The starting design is a 76-residue helical minibinder that lays its first two helices against a metalloregulator ArsR/SmtB family transcription factor from Hyphomicrobiales.

Target sequence: MQMIFEALSSPVRRKILAYVAHHEMNAGDIAARFDMSKPSISQHLQLLEHAGLVASEKRGKFVYYKQVPDTLASTLTGFVQDVCPIGGPIRRESAELARKAKAGEADKPAE

Starting binder: SREAKRRLAELIFQLVRWFVEDAEEWIREGEVELAKSTAKAILELLSKLPPISEYLARYIEEYRELVEKIRRIASR

This is the structural model for those sequences.
């Protein structure tokens, strides 16, 4: 979730997502739409790919990028269930187990 | 919990604000189709998420204005 939010904090990356919503584009195609170098655009694409928002495929000598459908919706929904779902395990559970195993780490907020 | 739902709602609110500002700027730049397709994608995203407006408290009116802007852009 934090990775996705950091990826989306950039106007450049948000516009890249919009460009590749319905079309596959290589880094050169994308760079031509911006006043930026191809290495700079590639760096943004790597951040988007690491967040799971785009996927890449090598076709000949070029790498093409497209949006991964529903990644943002799925991640946001999963984040609610991971952090504090009404009926399921959460990342707080992992912290609780660590706290129980190491009696004396009582500085964690109750809420 | 209510706190976790409020935090999620605030994050969704921030995302919506970013994309509305982008779409408005893209329209000013002449990229109306990019703005329209993005607005439609945001409406689809919101339809897949749990309702958040009850957790936005003082931001509820700003959020509703943003959603109305999104709908208007999507229907251009």

The binder's first helix covers the target's Phe5, Leu8 and Leu72 and forms salt bridges with its Arg14 and Lys15. The second helix reaches the target's Ala18, Tyr19 and Ala73. All structures and binding changes here are computational predictions, not observations. Each round alters the current lead, the best binder so far, which at first is the starting design.

True or false: Ser1Tyr + Asp22Gln would boost affinity. False; predicted affinity falls sharply, and the changes are dropped. The variant has no reliable modelled placement on the target. The binder's Ser1 only grazes the target's Cys84, whereas Asp22, in the first helix, forms a salt bridge with the target's Arg14. Neutral glutamine cannot supply that charge, a plausible but unproven cause.

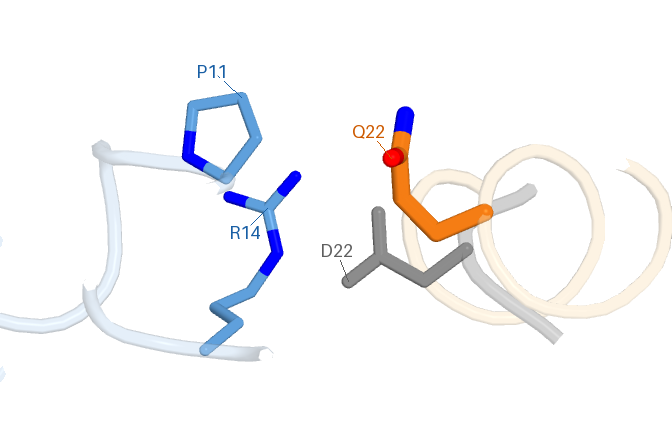
Asp22Gln is laid onto the earlier pose near the target's Pro11 and Arg14, with the old side chain gray, the new one orange and target residues blue. Only one of the repeated predictions is pictured each time, with dashes for its possible hydrogen bonds; the text follows the consensus of the predictions, so the two can differ.

Is Asp22Glu + Leu49Trp expected to enhance or reduce affinity? Reduce it greatly, again leaving no trustworthy pose. Glutamate keeps the charge facing the target's Arg14 but is one carbon longer. Tryptophan adds bulk to the binder loop where Leu49 rests on the target's Leu76. Either could spoil the fit, and neither is kept.

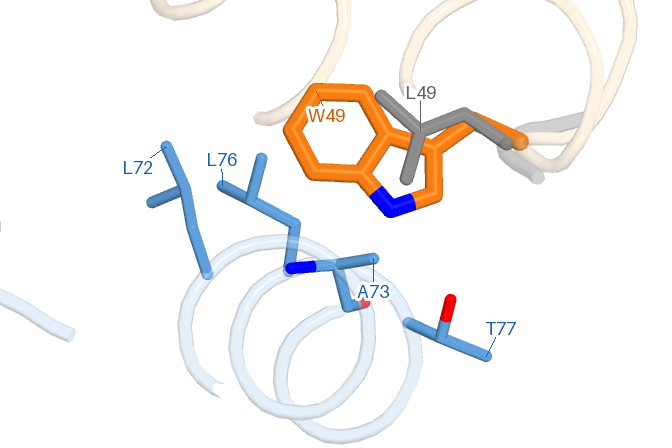
Leu49Trp is overlaid on the earlier pose beside the target's Leu72, Ala73, Leu76 and Thr77.

Would Gln14Ile + Ser37Leu bind less well than the current lead? No, about as well in the model, so the lead stays. In the first helix, Ile14 lies against the target's Phe5 as glutamine does. In the second, Leu37 only brushes the target's His22, like serine. The greasier side chains find no new partners.

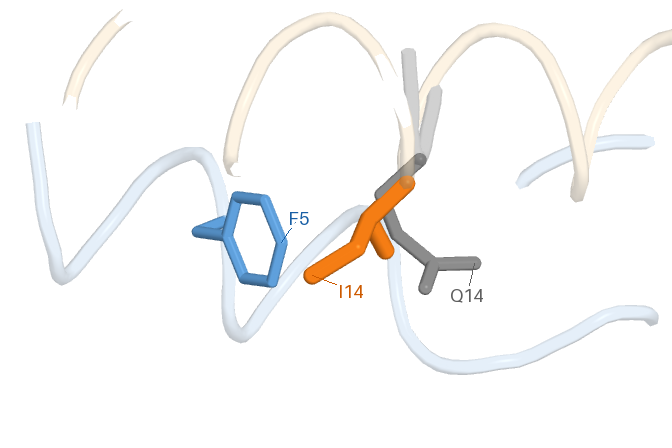
Gln14Ile is shown with the target's Phe5.

With a budget only for variants that improve binding, does Leu11Glu + Leu15Met qualify? It doesn't; predicted binding is flat. Both sites are in the first helix. Glu11 loses the target's Met1 but keeps its Phe5. Flexible Met15 retains leucine's contacts with the target's Phe5, Leu8 and Leu72 and adds Leu76. Accepting a charge suggests that binder position 11 is partly exposed.

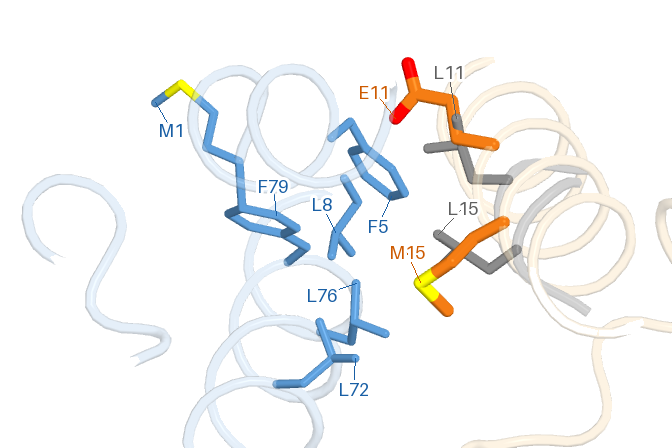
Leu15Met and Leu11Glu appear with the target's Met1, Phe5, Leu8, Leu72, Leu76 and Phe79.

Does Ser1Val + Trp26Gln improve binding? No, it is predicted to make binding worse, and it is set aside. The binder's Val1 settles against the target's Cys84. However, Trp26 in the first helix spans the target's Arg14, Lys15 and Ala18, while glutamine scarcely reaches Lys15. Losing a broad ring over those long side chains probably outweighs the gain at the tip.

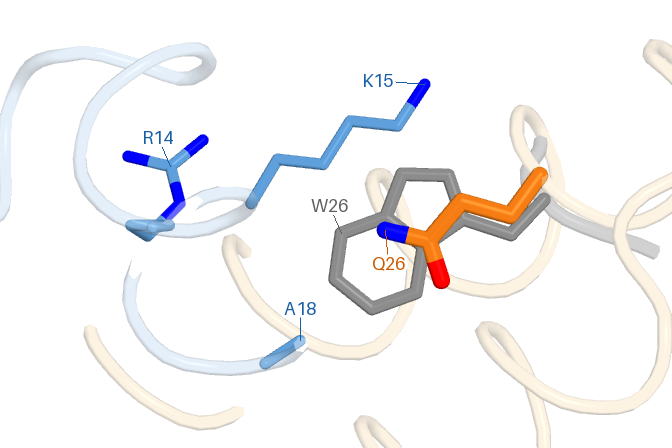
Trp26Gln is shown beside the target's Arg14, Lys15 and Ala18.

What does Thr38Asp + Lys48Ile do to the interaction? It loosens it in the model, so the lead is unchanged. In the second helix, Asp38 loses threonine's faint touch on the target's Ala18. Ile48 trades a salt bridge with the target's Asp70 and contact with its Ala73 for packing against its Leu76 and Val80. The binder shifts, its Leu45 leaving the target's Ala73 and its Leu49 leaving Leu76, so the new packing may simply displace the old.

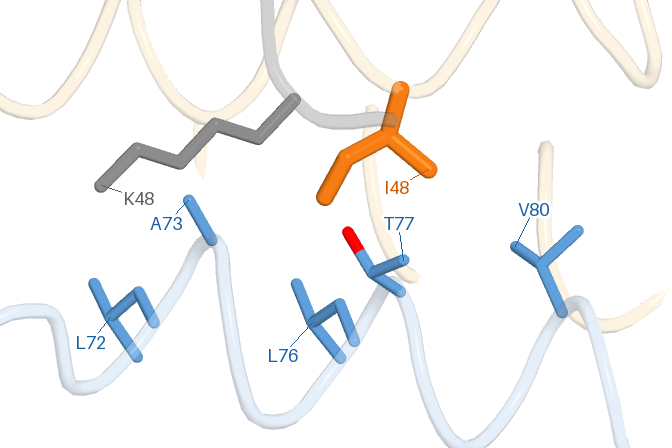
Lys48Ile, with the old binder laid onto the new pose, is shown near the target's Leu72, Ala73, Leu76, Thr77 and Val80.

True or false: Leu11Tyr + Leu45Met would raise affinity. False; computed affinity stays level, and neither change is adopted. The binder's Tyr11 keeps the target's Phe5 and exchanges its Met1 for Phe79. Met45, in the second helix, covers the target's Leu72 and Ala73 just as leucine does. These look like even trades of nonpolar surface.

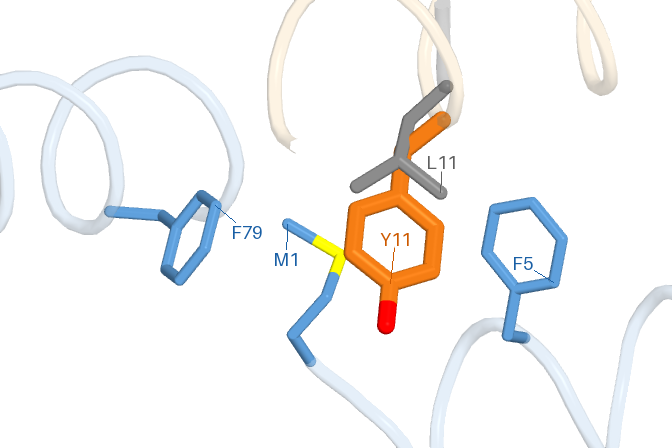
Leu11Tyr appears with the target's Met1, Phe5 and Phe79.

Should Leu11Val + Lys48Asn enhance affinity or reduce it? Neither is expected, and the lead holds. The binder's smaller Val11 keeps the target's Phe5 but not its Met1, while Asn48 has no lasting contact. The pose shifts, and the binder's Leu45 gains the target's Leu76. The salt bridge to the target's Asp70 therefore seems dispensable.

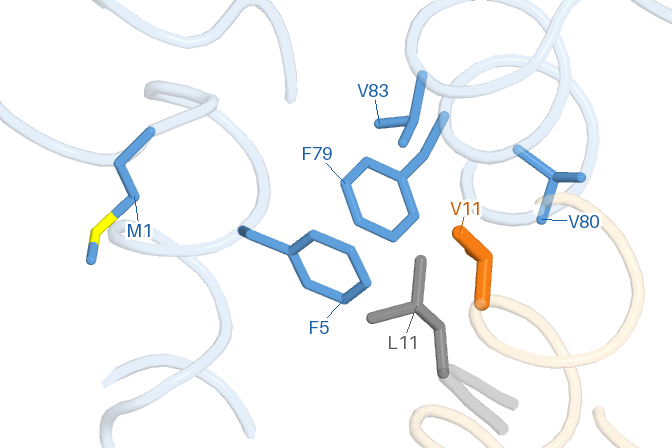
Leu11Val is shown among the target's Met1, Phe5, Phe79, Val80 and Val83.

Would Leu11Val + Asp22Glu bind less well than the current lead? Yes, far less well by prediction, with no dependable pose, so it is discarded. Val11 was tolerated in the previous round, which points to Glu22. The binder's salt bridge with the target's Arg14 seems to need aspartate's short reach as well as its charge.

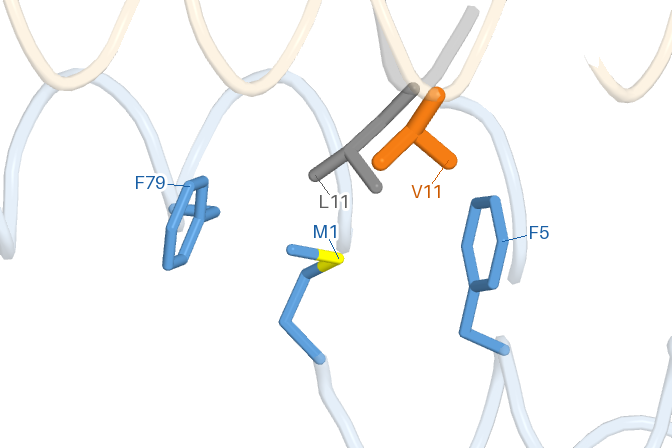
Leu11Val is placed on the earlier pose next to the target's Met1, Phe5 and Phe79.

Does Ser1Trp + Lys48Ile earn a place on a budget reserved for improvements? It doesn't; predicted binding goes down. The binder's Trp1 merely skims the target's Val83. Ile48 keeps the target's Ala73 but loses the bridge to its Asp70. Asparagine was tolerated without that bridge, so isoleucine itself may fit poorly, though it is never tested alone.

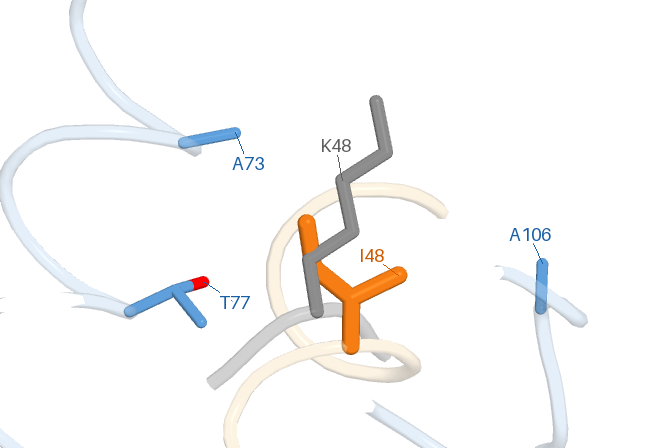
Lys48Ile, with the old binder overlaid on the new pose, appears with the target's Ala73, Thr77 and Ala106.

Does Leu15Glu + Glu29Arg improve binding? No, predicted binding is much worse, no convincing pose emerges, and the pair is dropped. Glu15 would bury a charge where the binder's leucine meets the target's Phe5, Leu8 and Leu72. Arg29, late in the first helix, would replace a salt bridge to the target's Lys15 with repulsion. Either could account for the loss.

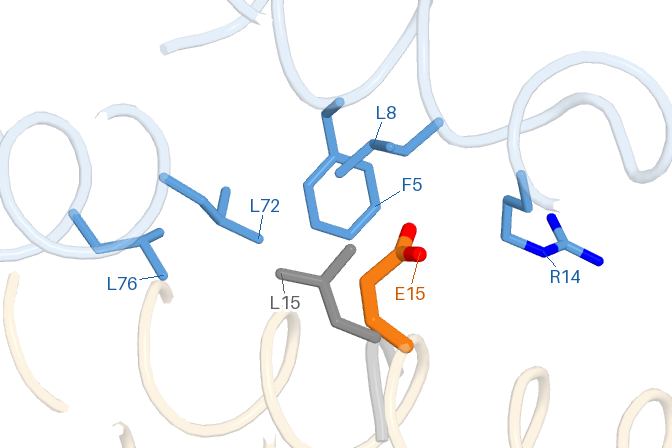
Leu15Glu is laid onto the earlier pose among the target's Phe5, Leu8, Arg14, Leu72 and Leu76.

How does Leu34Lys + Thr38Gln affect the interaction? It is predicted to loosen it severely, leaving the pose uncertain and the lead in place. In the second helix, Leu34 nestles against the target's Lys15, Ala18 and Tyr19, and Thr38 grazes its Ala18. Lysine would bring a positive charge beside the target's Lys15, and glutamine may crowd the same patch.

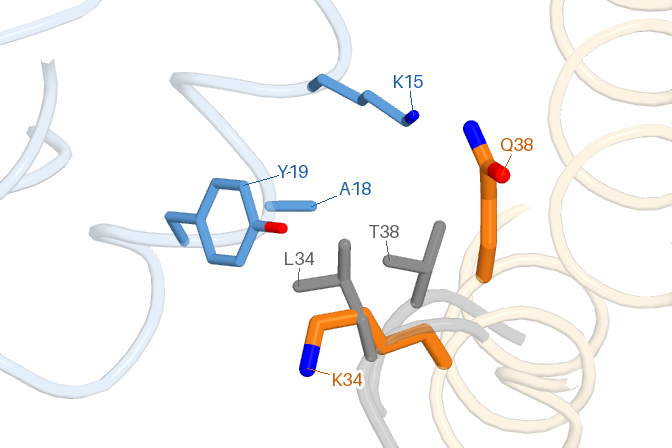
Leu34Lys and Thr38Gln are shown with the target's Lys15, Ala18 and Tyr19.

True or false: Phe19Gln + Leu34Trp would strengthen binding. False; modelled affinity drops steeply, and neither is retained. Gln19, in the first helix, loses most of phenylalanine's contact with the target's Arg14. Trp34 reaches the target's Arg33 and Phe34 but leaves its Ala18. The binder's Glu31 also loses its salt bridge to the target's Lys15 and its hydrogen bond to Tyr19, perhaps displaced by the large ring.

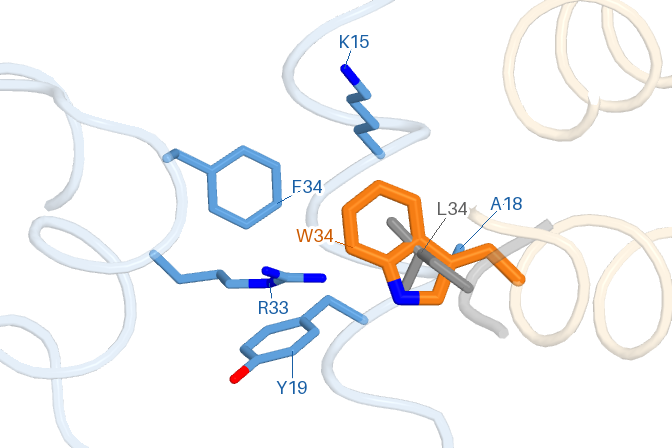
Leu34Trp appears with the target's Lys15, Ala18, Tyr19, Arg33 and Phe34.

Is Leu11Gln + Phe19Leu expected to enhance or reduce affinity? Neither, so the lead remains. The binder's Gln11 still meets the target's Phe5, while Leu19 hardly reaches its Arg14. That weakened contact is tolerated here, which makes Trp34 the likelier cause of the previous round's loss, although glutamine's polarity could also have mattered.

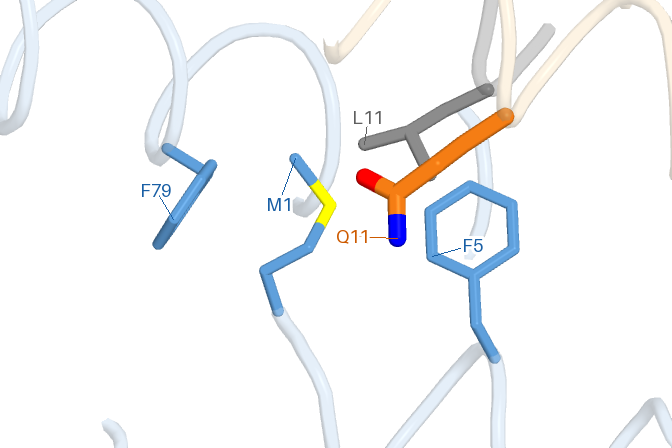
Leu11Gln is shown near the target's Met1, Phe5 and Phe79.

Would Leu15Ile + Tyr55Phe bind less well than the current lead? No, it is predicted to bind better, and it becomes the lead. The binder's Ile15 keeps the target's Phe5 and Leu8 but gives up Leu72. Position 55, in the third helix, has no steady target contact before or after. Elsewhere, the binder's Lys5 gains the target's Val83 and Cys84, and its Phe19 gains the target's Leu8. The helices may seat better, but the contacts do not show which change is responsible.

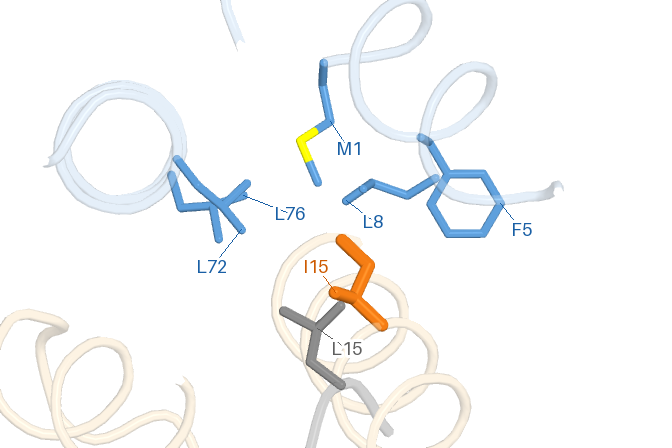
Leu15Ile appears among the target's Met1, Phe5, Leu8, Leu72 and Leu76.

On that same budget, does Leu49Asn + Pro51Val qualify? It does; predicted binding rises greatly, and both changes are kept. In the loop, Leu49 lay against the target's Leu76 and Thr77, whereas Asn49 only skims its Ala73 and Thr77. In the third helix, Val51 packs against the target's Thr77 and Val80, where proline had no steady contact. The binder's Ile52 gains the target's Ala73 and Leu76, and its Ser37 hydrogen-bonds to the target's His22. Near the target's Asp70, the binder loses both the Lys48 salt bridge and an unfavorable approach by Glu44. Together, the changes appear to let the third helix take over this nonpolar surface.

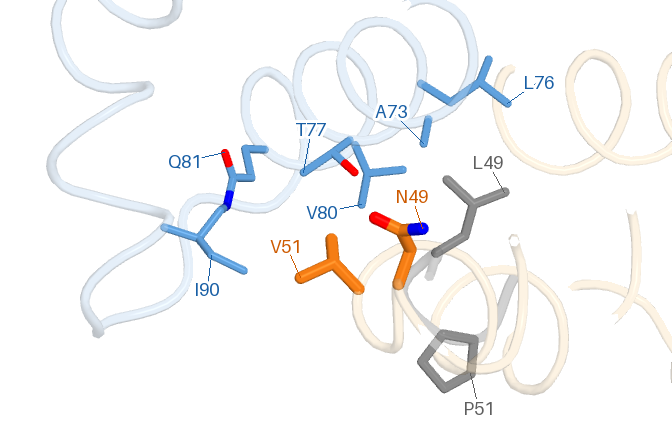
Leu49Asn and Pro51Val are shown with the target's Ala73, Leu76, Thr77, Val80, Gln81 and Ile90.

The best design overall carries Leu15Ile + Leu49Asn + Pro51Val + Tyr55Phe. It is predicted to bind far better than the start, with a confidently modelled interface in which its Phe55 now meets the target's Val80, Val83 and Cys84.

Final binder: SREAKRRLAELIFQIVRWFVEDAEEWIREGEVELAKSTAKAILELLSKNPVISEFLARYIEEYRELVEKIRRIASR

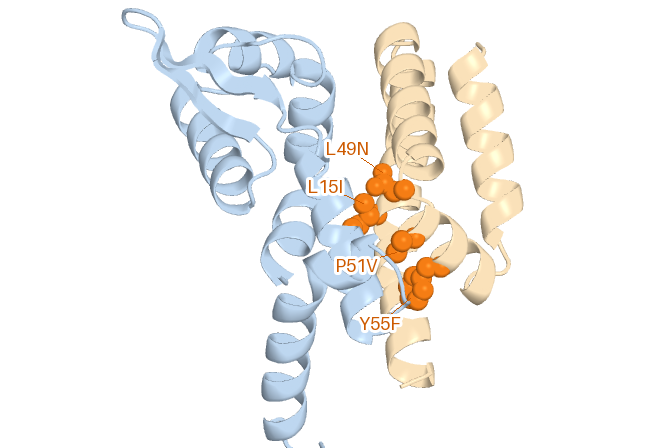
The whole final complex shows the target in pale blue and the binder in pale orange, with side chains that differ from the start as orange spheres.

So what does this target want from a binder? The predictions favor nonpolar cover for its Phe5 and Leu8, supplied by the binder's Ile15 and Trp18. They also favor cover for the target's stretch from Ala73 to Cys84, supplied by the binder's Leu8, Ile12, Leu45, Val51, Ile52 and Phe55, with polar Asn49 in the loop. Facing the target's Arg14, Lys15, Ala18 and Tyr19, they favor a binder with short, acidic Asp22, acidic Glu29 and Glu31, broad Trp26 and medium-sized Leu34.

Binder position 11 accepts varied side chains, and the Lys48 salt bridge appears optional. With the caution that every change was tested in a pair, the predictions argue against lengthening or neutralizing the binder's Asp22, burying a charge at 15, losing the ring at 26, placing positive charge at 29 or 34, adding bulk at 34, or using isoleucine at 48.